Researcher: The target is a DNA polymerase Y-family little finger domain-containing protein from Pentapetalae, possibly just one domain of it: MLVVEHWLNELCEELCERLQSDLNQNKRIAHTLTLHARAFKAGDSESHNKFPSKSCPLRYGAAKMKEDALYLFQAGLRDYLGSCRIKIHGGQHSGWRITSLSVSASKIVPIPSVSSY

The starting design is a minibinder of 87 residues: RRRLFVLLPVRPDEDEITATGYFLGAENVEGVSPEELAEARARYKEHRRALREREARAVAEGLDVNAEMERFFQEQLARVRAILAAQ

Co-folded model of the target and the binder:
């Protein structure tokens, strides 16, 4: 789990840079943060339970995005391991691994012009 | 066992901005040594630099930046798949 958190943090920093660049260039704000992952259960190449994507409102800022992405990952992992009947107890892990992680920002809309009314 | 994290560029042609990473080997295994983590971080930083360089070159040369980033994405994905197939 610690290794996954480290790499989620790196992905969030990259996403944050891209969001800031998009905001500056295109004057748009993204509203939804989504975590995707791929997981594989060792020893069973035929059994494929999808790691569920999880979403939440996007909060701009690297620290906030890191916190939210980790929460989404933990929620998705809990559901994934539950569907595989794998016990999660005190950080226990067995027979599974994460092969990819993705964070995305969507529901991107133009910033409303400030029309003082 | 090699541990590789490959940062992929933003997906083009969608109303979505994405950052994606791939792991090789057992990246979710506890007990990764500080040295192994430091090597993985160095490799990730190299990938980030290559990504930024490719993007900056596309802009400077007046290329279609989204198309260049998609090509970079496909190149990195193919490399990751080749490494996984060799395992």
């Amino acid at each position: 789990m610690l290794v996954v958190e480290h790499w989620l943090n790196e992905l969030c920093e990259e996403l944050c840079e891209r969001l800031q660049s998009d905001l500056n260039q295109n004057k748009r704000i993204a509203h939804t943060l989504t975590l995707h992952a791929r997981a594989f259960k060792a020893g069973d190449s035929e059994s494929h339970n999808k790691f569920p994507s999880k979403s939440c409102p996007l909060r701009y800022g690297a620290a906030k995005m890191k916190e939210d992405a980790l929460y989404l990952f933990q929620a998705g992992l809990r559901d994934y391991l539950g569907s595989c009947r794998i016990k999660i107890h005190g950080g226990q892990h067995s027979g599974w691994r994460i092969t990819s992680l993705s964070v995305s920002a969507s529901k991107i809309v133009p910033i409303p012009s400030v029309s003082s009314y | 066992r090699r541990r590789l994290f490959v940062l992929l560029p933003v997906r083009p042609d969608e109303d979505e901005i994405t950052a994606t990473g791939y792991f090789l080997g057992a990246e979710n295994v506890e007990g990764v040594s500080p040295e192994e983590l430091a090597e993985a971080r160095a490799r990730y930083k190299e990938h980030r630099r290559a990504l930024r360089e490719r993007e900056a070159r596309a802009v400077a040369e007046g290329l279609d930046v989204n198309a260049e980033m998609e090509r970079f994405f496909q190149e990195q994905l193919a490399r990751v798949r080749a490494i996984l197939a060799a395992q």

Where does it sit?

Modeller: Its second strand pairs with the target strand running from T99 to A105. Its first helix lies against the target helix carrying H6, W7, E10, L11, E14, L15 and R18. All structures and binding effects here are computed, with no experimental test behind them.

Researcher: The first round is F5→A/A19→F. Binder F5, on the first strand, touches target W7 and L11. Binder A19, on the pairing strand, touches target E14 and L15 and shares a backbone hydrogen bond with target V103.

Modeller: The pair is predicted to bind far worse, and no reliable complex emerges. Losing one ring may leave a gap, or adding the other may crowd the target helix; their effects can't be separated.

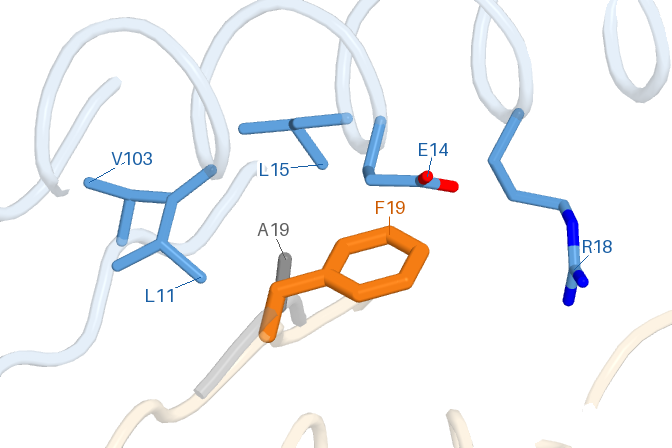
Binder A19→F near target L11, E14, L15, R18 and V103, with the old side chain gray, the new one orange and the target blue. Only one of the repeated predictions is pictured each time, with dashes for its possible hydrogen bonds; the description keeps to bonds found in a majority of the models.

Researcher: What about R41→S? That arginine, in the binder's first helix, rests against target H6.

Modeller: Computed binding goes up, and this becomes the parent sequence. The serine only grazes target H6, W7 and E10, but binder L37 now reaches target W7, and binder K45 forms a salt bridge with target E10. A shorter side chain may let the helices settle together.

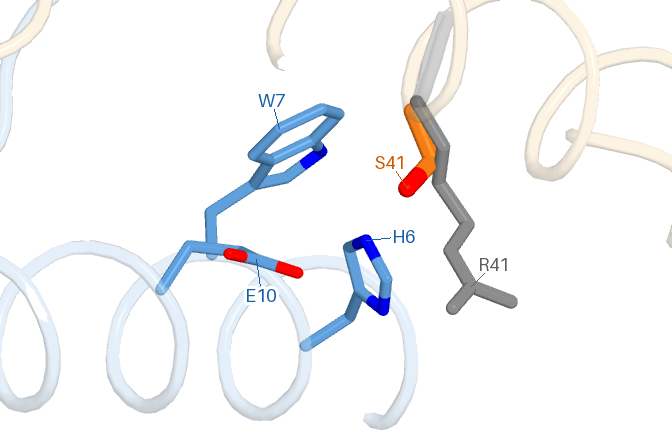
Binder R41→S beside target H6, W7 and E10.

Researcher: Next is F23→H, on the pairing strand. The phenylalanine nestles among target W7, I98, T99 and L101.

Modeller: It underperforms badly in silico. Histidine keeps the W7 contact and a backbone bond to T99 but loses the other packing, and binder K45 and R52 each lose a salt bridge. A smaller, polar ring probably suits this greasy pocket poorly.

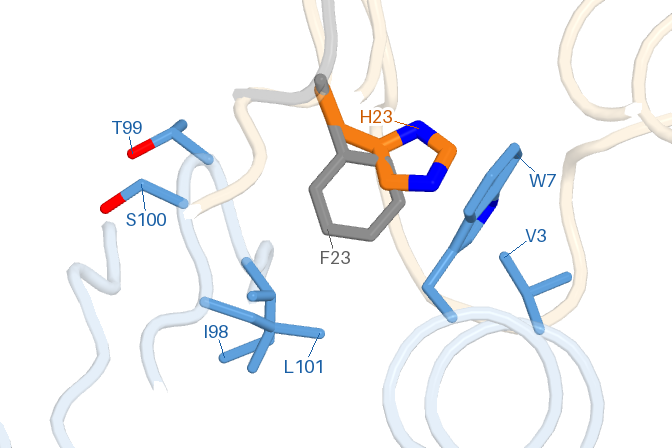
Binder F23→H among target W7, I98, T99 and L101.

Researcher: And A19→E/F23→M? The alanine touches target L11, E14 and L15, while the phenylalanine occupies that same pocket.

Modeller: The variant is far inferior by the score, with no dependable placement on the target. Glutamate would put a negative charge beside target E14 and two leucines, and methionine lacks a flat ring. Either could be responsible.

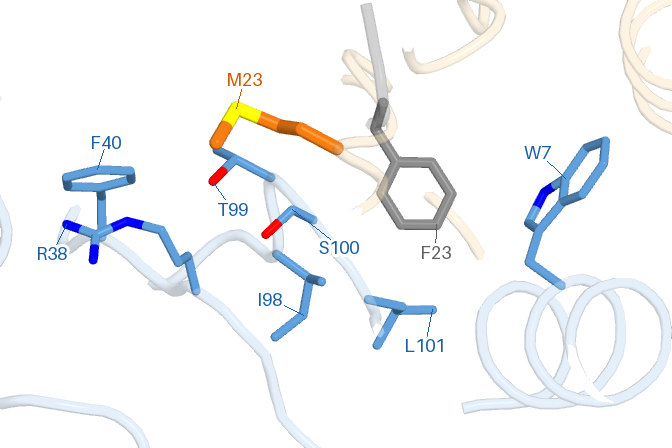
Binder F23→M, laid onto the earlier design's pose, near target W7, I98, T99 and L101.

Researcher: How does D15→V/I17→L fare? Binder D15, in a loop, brushes target A105 through I108. Binder I17, on the pairing strand, contacts target L15, R18, L19, D22 and I108.

Modeller: It is less likely to bind, by the model. The valine remains peripheral, while the leucine keeps the backbone bond to target A105 but loses target L15 and R18. That lost packing may matter, though the valine could contribute too.

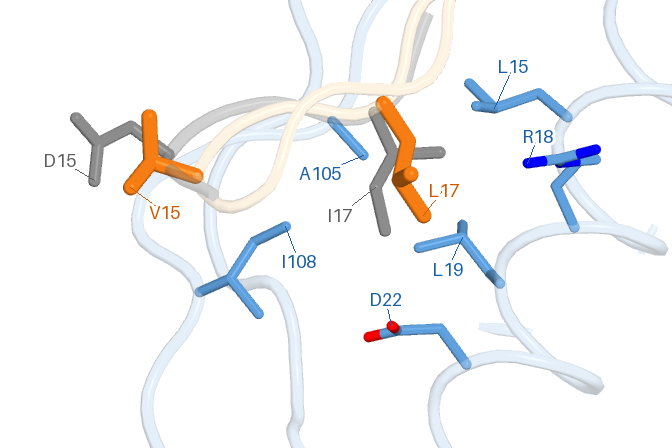
Binder I17→L/D15→V with target L15, R18, L19, D22 and I108.

Researcher: Then V32→L, at a binder loop residue that only skims target V3.

Modeller: Computed binding goes down. Leucine sits more fully against V3, and binder E55 gains a salt bridge to target R18. However, the bridge from binder K45 to target E10 disappears, as does binder T18's backbone bond to target R18. The extra bulk may shift the binder.

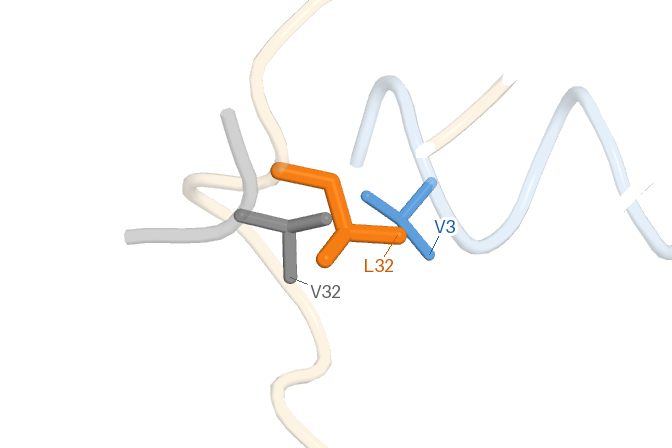
Binder V32→L next to target V3.

Researcher: What of F5→L/L7→F? In the parent sequence, neither of these first-strand residues keeps a steady hold on the target.

Modeller: This underperforms in silico. Both new side chains reach target W7, and the phenylalanine also meets target L11. Yet binder A19 loses target L15, and the K45 bridge goes, so the new contacts may come at the expense of existing ones.

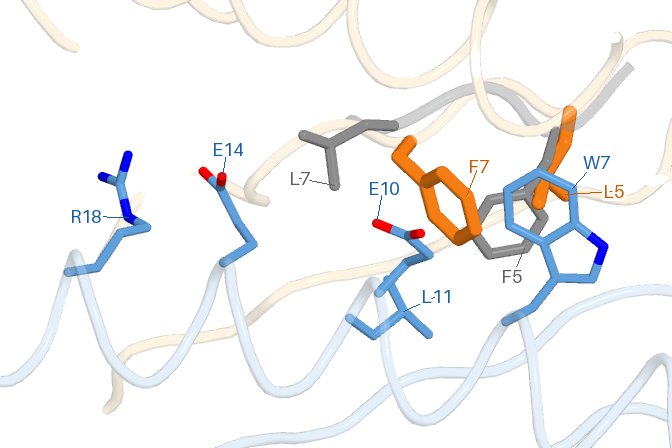
Binder L7→F/F5→L facing target W7, E10, L11 and E14.

Researcher: Now A19→L alone, where the alanine faces target L11, E14 and L15.

Modeller: It is predicted to bind far better and becomes the parent sequence. Leucine lies against target E14, L15 and R18, keeping the backbone bond to V103. Amid some reshuffling of contacts, binder T18 gains a hydrogen bond to target S104, and binder E55 bridges to target R18. Leucine plausibly fills space that alanine leaves open, against L15 and the nonpolar stems of the charged residues.

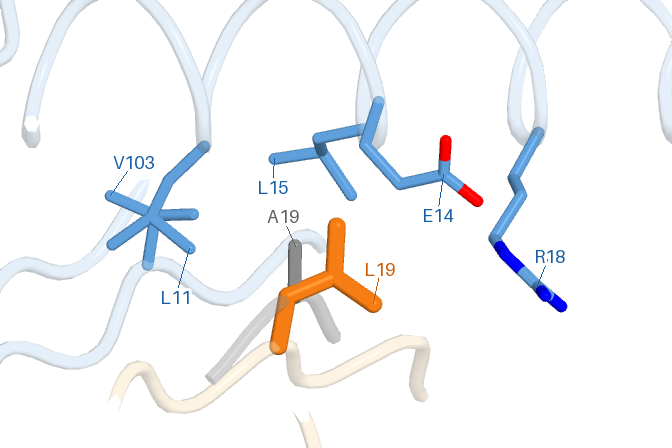
Binder A19→L among target L11, E14, L15, R18 and V103.

Researcher: What does E36→Q do? This glutamate in the binder's first helix has no lasting target contact.

Modeller: The change is inferior by the score. Glutamine makes no lasting contact either, so the interface offers no explanation.

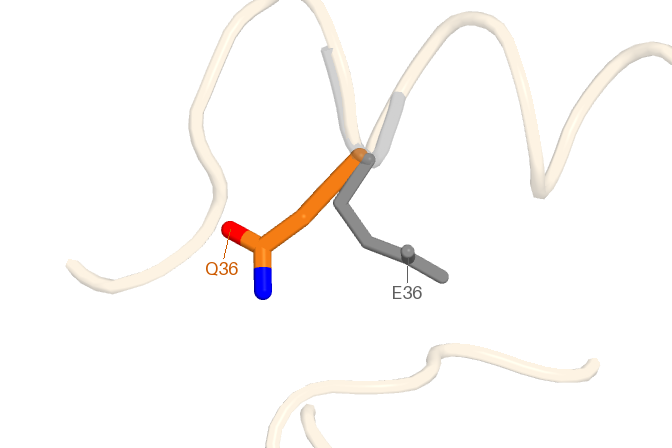
Binder E36→Q, with no target residue near enough to draw.

Researcher: Consider D15→E/L19→K. The aspartate skims target A105 through I108, and the leucine rests on target E14, L15 and R18.

Modeller: Computed binding drops steeply, and the model finds no convincing pose. I suspect the lysine, which would bring charge into a hydrophobic contact near target R18, but the pairing leaves that unproven.

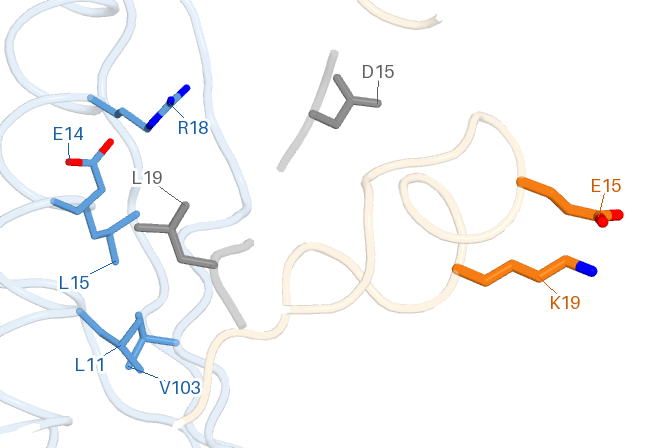
Binder L19→K/D15→E, laid onto the earlier design's pose, with target L11, E14, L15 and R18.

Researcher: Then comes G21→L/A42→R. The glycine, on the pairing strand, offers only a backbone bond to target L101. The alanine, in the first helix, has no steady target contact.

Modeller: The pair outperforms the parent sequence in silico and replaces it. Leucine keeps the backbone bond and adds packing against target W7 and L11, while binder V29 reaches target I98. The arginine finds no steady partner. Covering that hydrophobic patch is the likelier cause, though neither change appears alone.

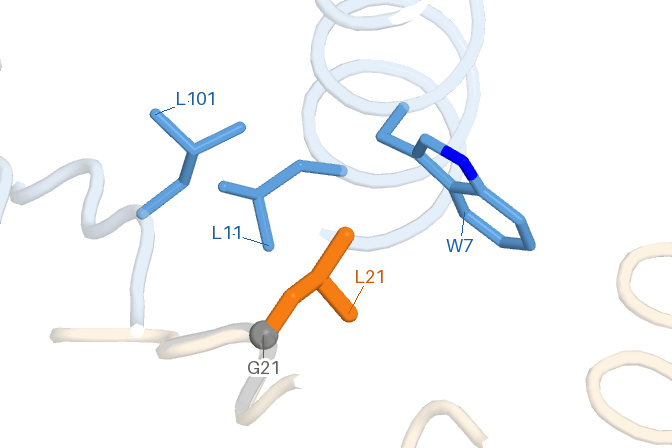
Binder G21→L beside target W7, L11 and L101.

Researcher: And F23→A/N28→R? The ring contacts target W7 and I98 through L101, while the loop asparagine brushes target H93 and R97.

Modeller: That variant is much less likely to bind, by the model. Alanine retains only the backbone bond to target T99, and arginine holds on to nothing. Binder E30 and V32 also let go of the start of the target helix. An emptied pocket is the probable cause, though the arginine may add to it.

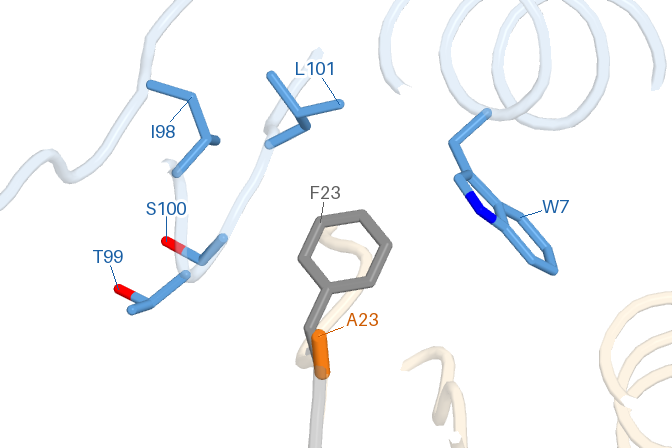
Binder F23→A with target W7, I98, T99, S100 and L101.

Researcher: What about F23→L by itself, in that same pocket?

Modeller: It is predicted to bind much worse. Leucine touches target W7 and T99 but misses I98, S100 and L101. Binder E27 gains a salt bridge to target R97, while binder E30 loses its bonds to the backbone of target V3 and V4. Hydrophobicity alone seems insufficient without the ring's reach and shape.

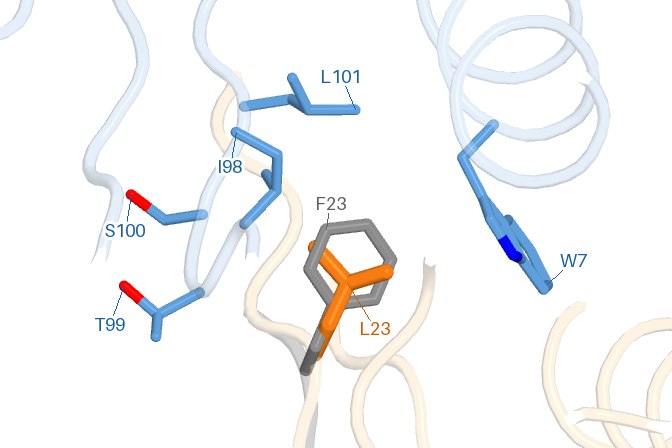
Binder F23→L among target W7, I98, T99, S100 and L101.

Researcher: Next, D15→N, where the aspartate lightly touches target S106, K107 and I108.

Modeller: Computed binding stays about level, so the parent sequence stands. Asparagine makes the same glancing contacts, and binder I17 trades target I108 for target L19. The charge here appears dispensable.

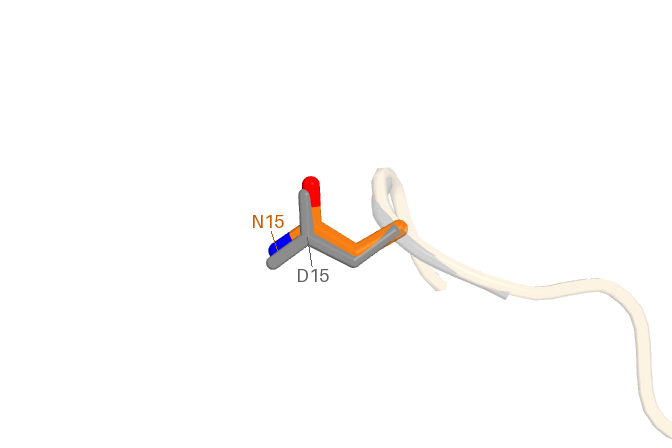
Binder D15→N, with no target residue close enough to show.

Researcher: And its loop neighbor, E16→Q? The glutamate hydrogen-bonds to target S104 and leans on target S106.

Modeller: The two are about equal by the score, and the change isn't kept. Glutamine holds the S106 contact without the hydrogen bond, suggesting that this bond contributes little.

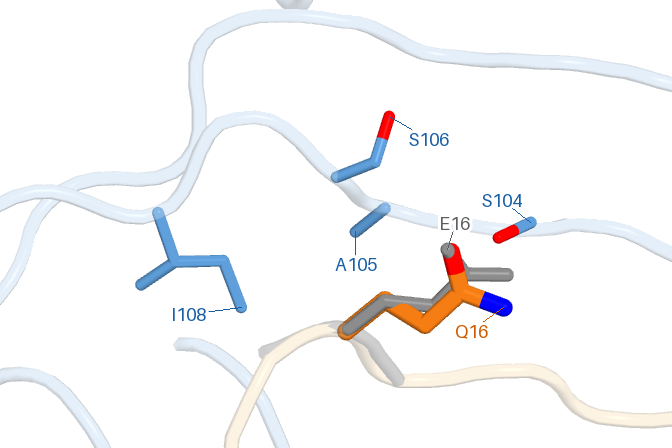
Binder E16→Q near target S104, A105, S106 and I108.

Researcher: How about I17→Y? The isoleucine now lies against target L15, R18 and I108.

Modeller: It performs much the same in silico, so isoleucine stays. Tyrosine gives up target L15 but adds target L19 and a hydrogen bond to target D22, while binder T18 loses its packing on target S104. Gains and losses may cancel.

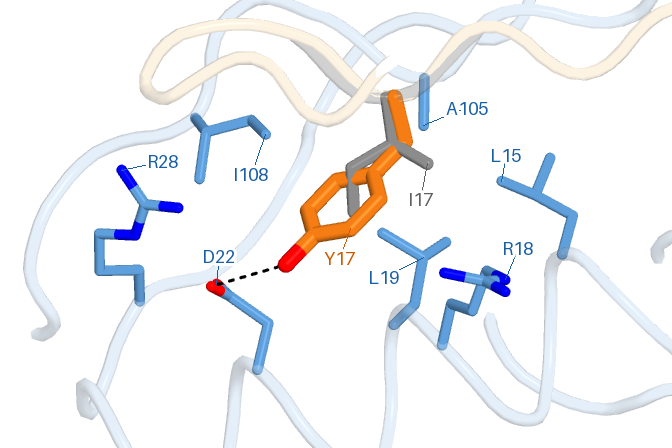
Binder I17→Y with target L15, R18, L19, D22 and I108.

Researcher: What happens with F23→W, in the pocket formed by target W7 and I98 through L101?

Modeller: It is inferior by the score, though less drastically than histidine or leucine in their rounds. Tryptophan touches the same residues but loses the backbone bond to target T99. Binder V29 slips off target I98, and binder S41 loses a hydrogen bond to target H6. The larger ring probably strains the strand pairing.

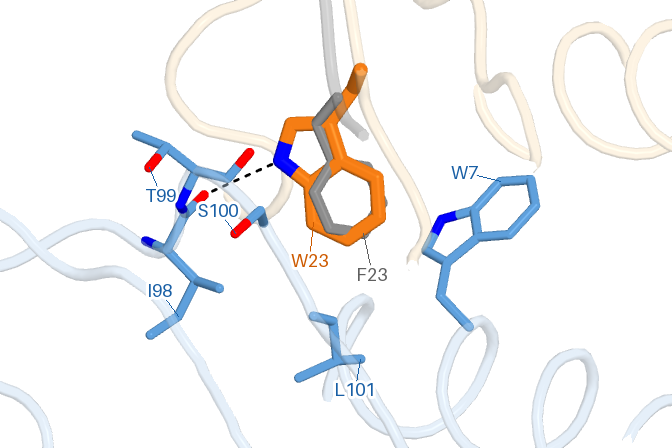
Binder F23→W against target W7, I98, T99, S100 and L101.

Researcher: And V32→A? In the parent sequence, this valine sits against target V3.

Modeller: Predicted binding is worse. Alanine hardly reaches V3, and binder L4, V29 and E30 each lose a contact, although binder Y22 gains target S100. Since leucine also underperforms, valine may be the size that best seats this loop.

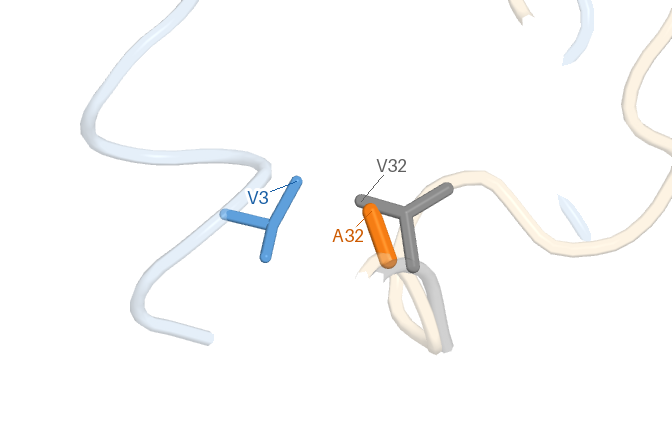
Binder V32→A next to target V3.

Researcher: Which design comes out best overall?

Modeller: The one carrying A19→L/G21→L/R41→S/A42→R. It is predicted to bind far better than the start, with a confidently modelled interface: RRRLFVLLPVRPDEDEITLTLYFLGAENVEGVSPEELAEASRRYKEHRRALREREARAVAEGLDVNAEMERFFQEQLARVRAILAAQ

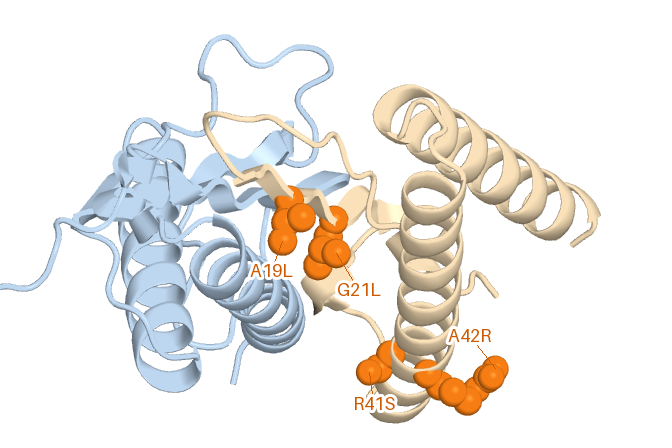
The final complex, with the target pale blue, the binder pale orange and the side chains that differ from the start as orange spheres.

Researcher: So what does this target want from a binder?

Modeller: The predictions favor a strand that pairs with target T99 through A105 and turns hydrophobic side chains toward the target helix. On the binder, that means phenylalanine at 23 for the pocket by target W7, leucine at 19 against target L15, and probably leucine at 21 over target W7 and L11. Position 17 accepts isoleucine or tyrosine.

Around that core, they favor valine at 32 and a small serine at 41. Binder K45, R48 and R52 complement target E10, E14 and E17, and binder E55 meets target R18, though none of these is changed directly. Positions 15 and 16 tolerate neutral amides.

The predictions argue against replacing F23, resizing V32 or neutralizing E36. Charge or an aromatic ring at 19 also looks risky, although those appear only alongside other changes. Added contacts seem to help only when the strand pairing and neighboring packing largely survive.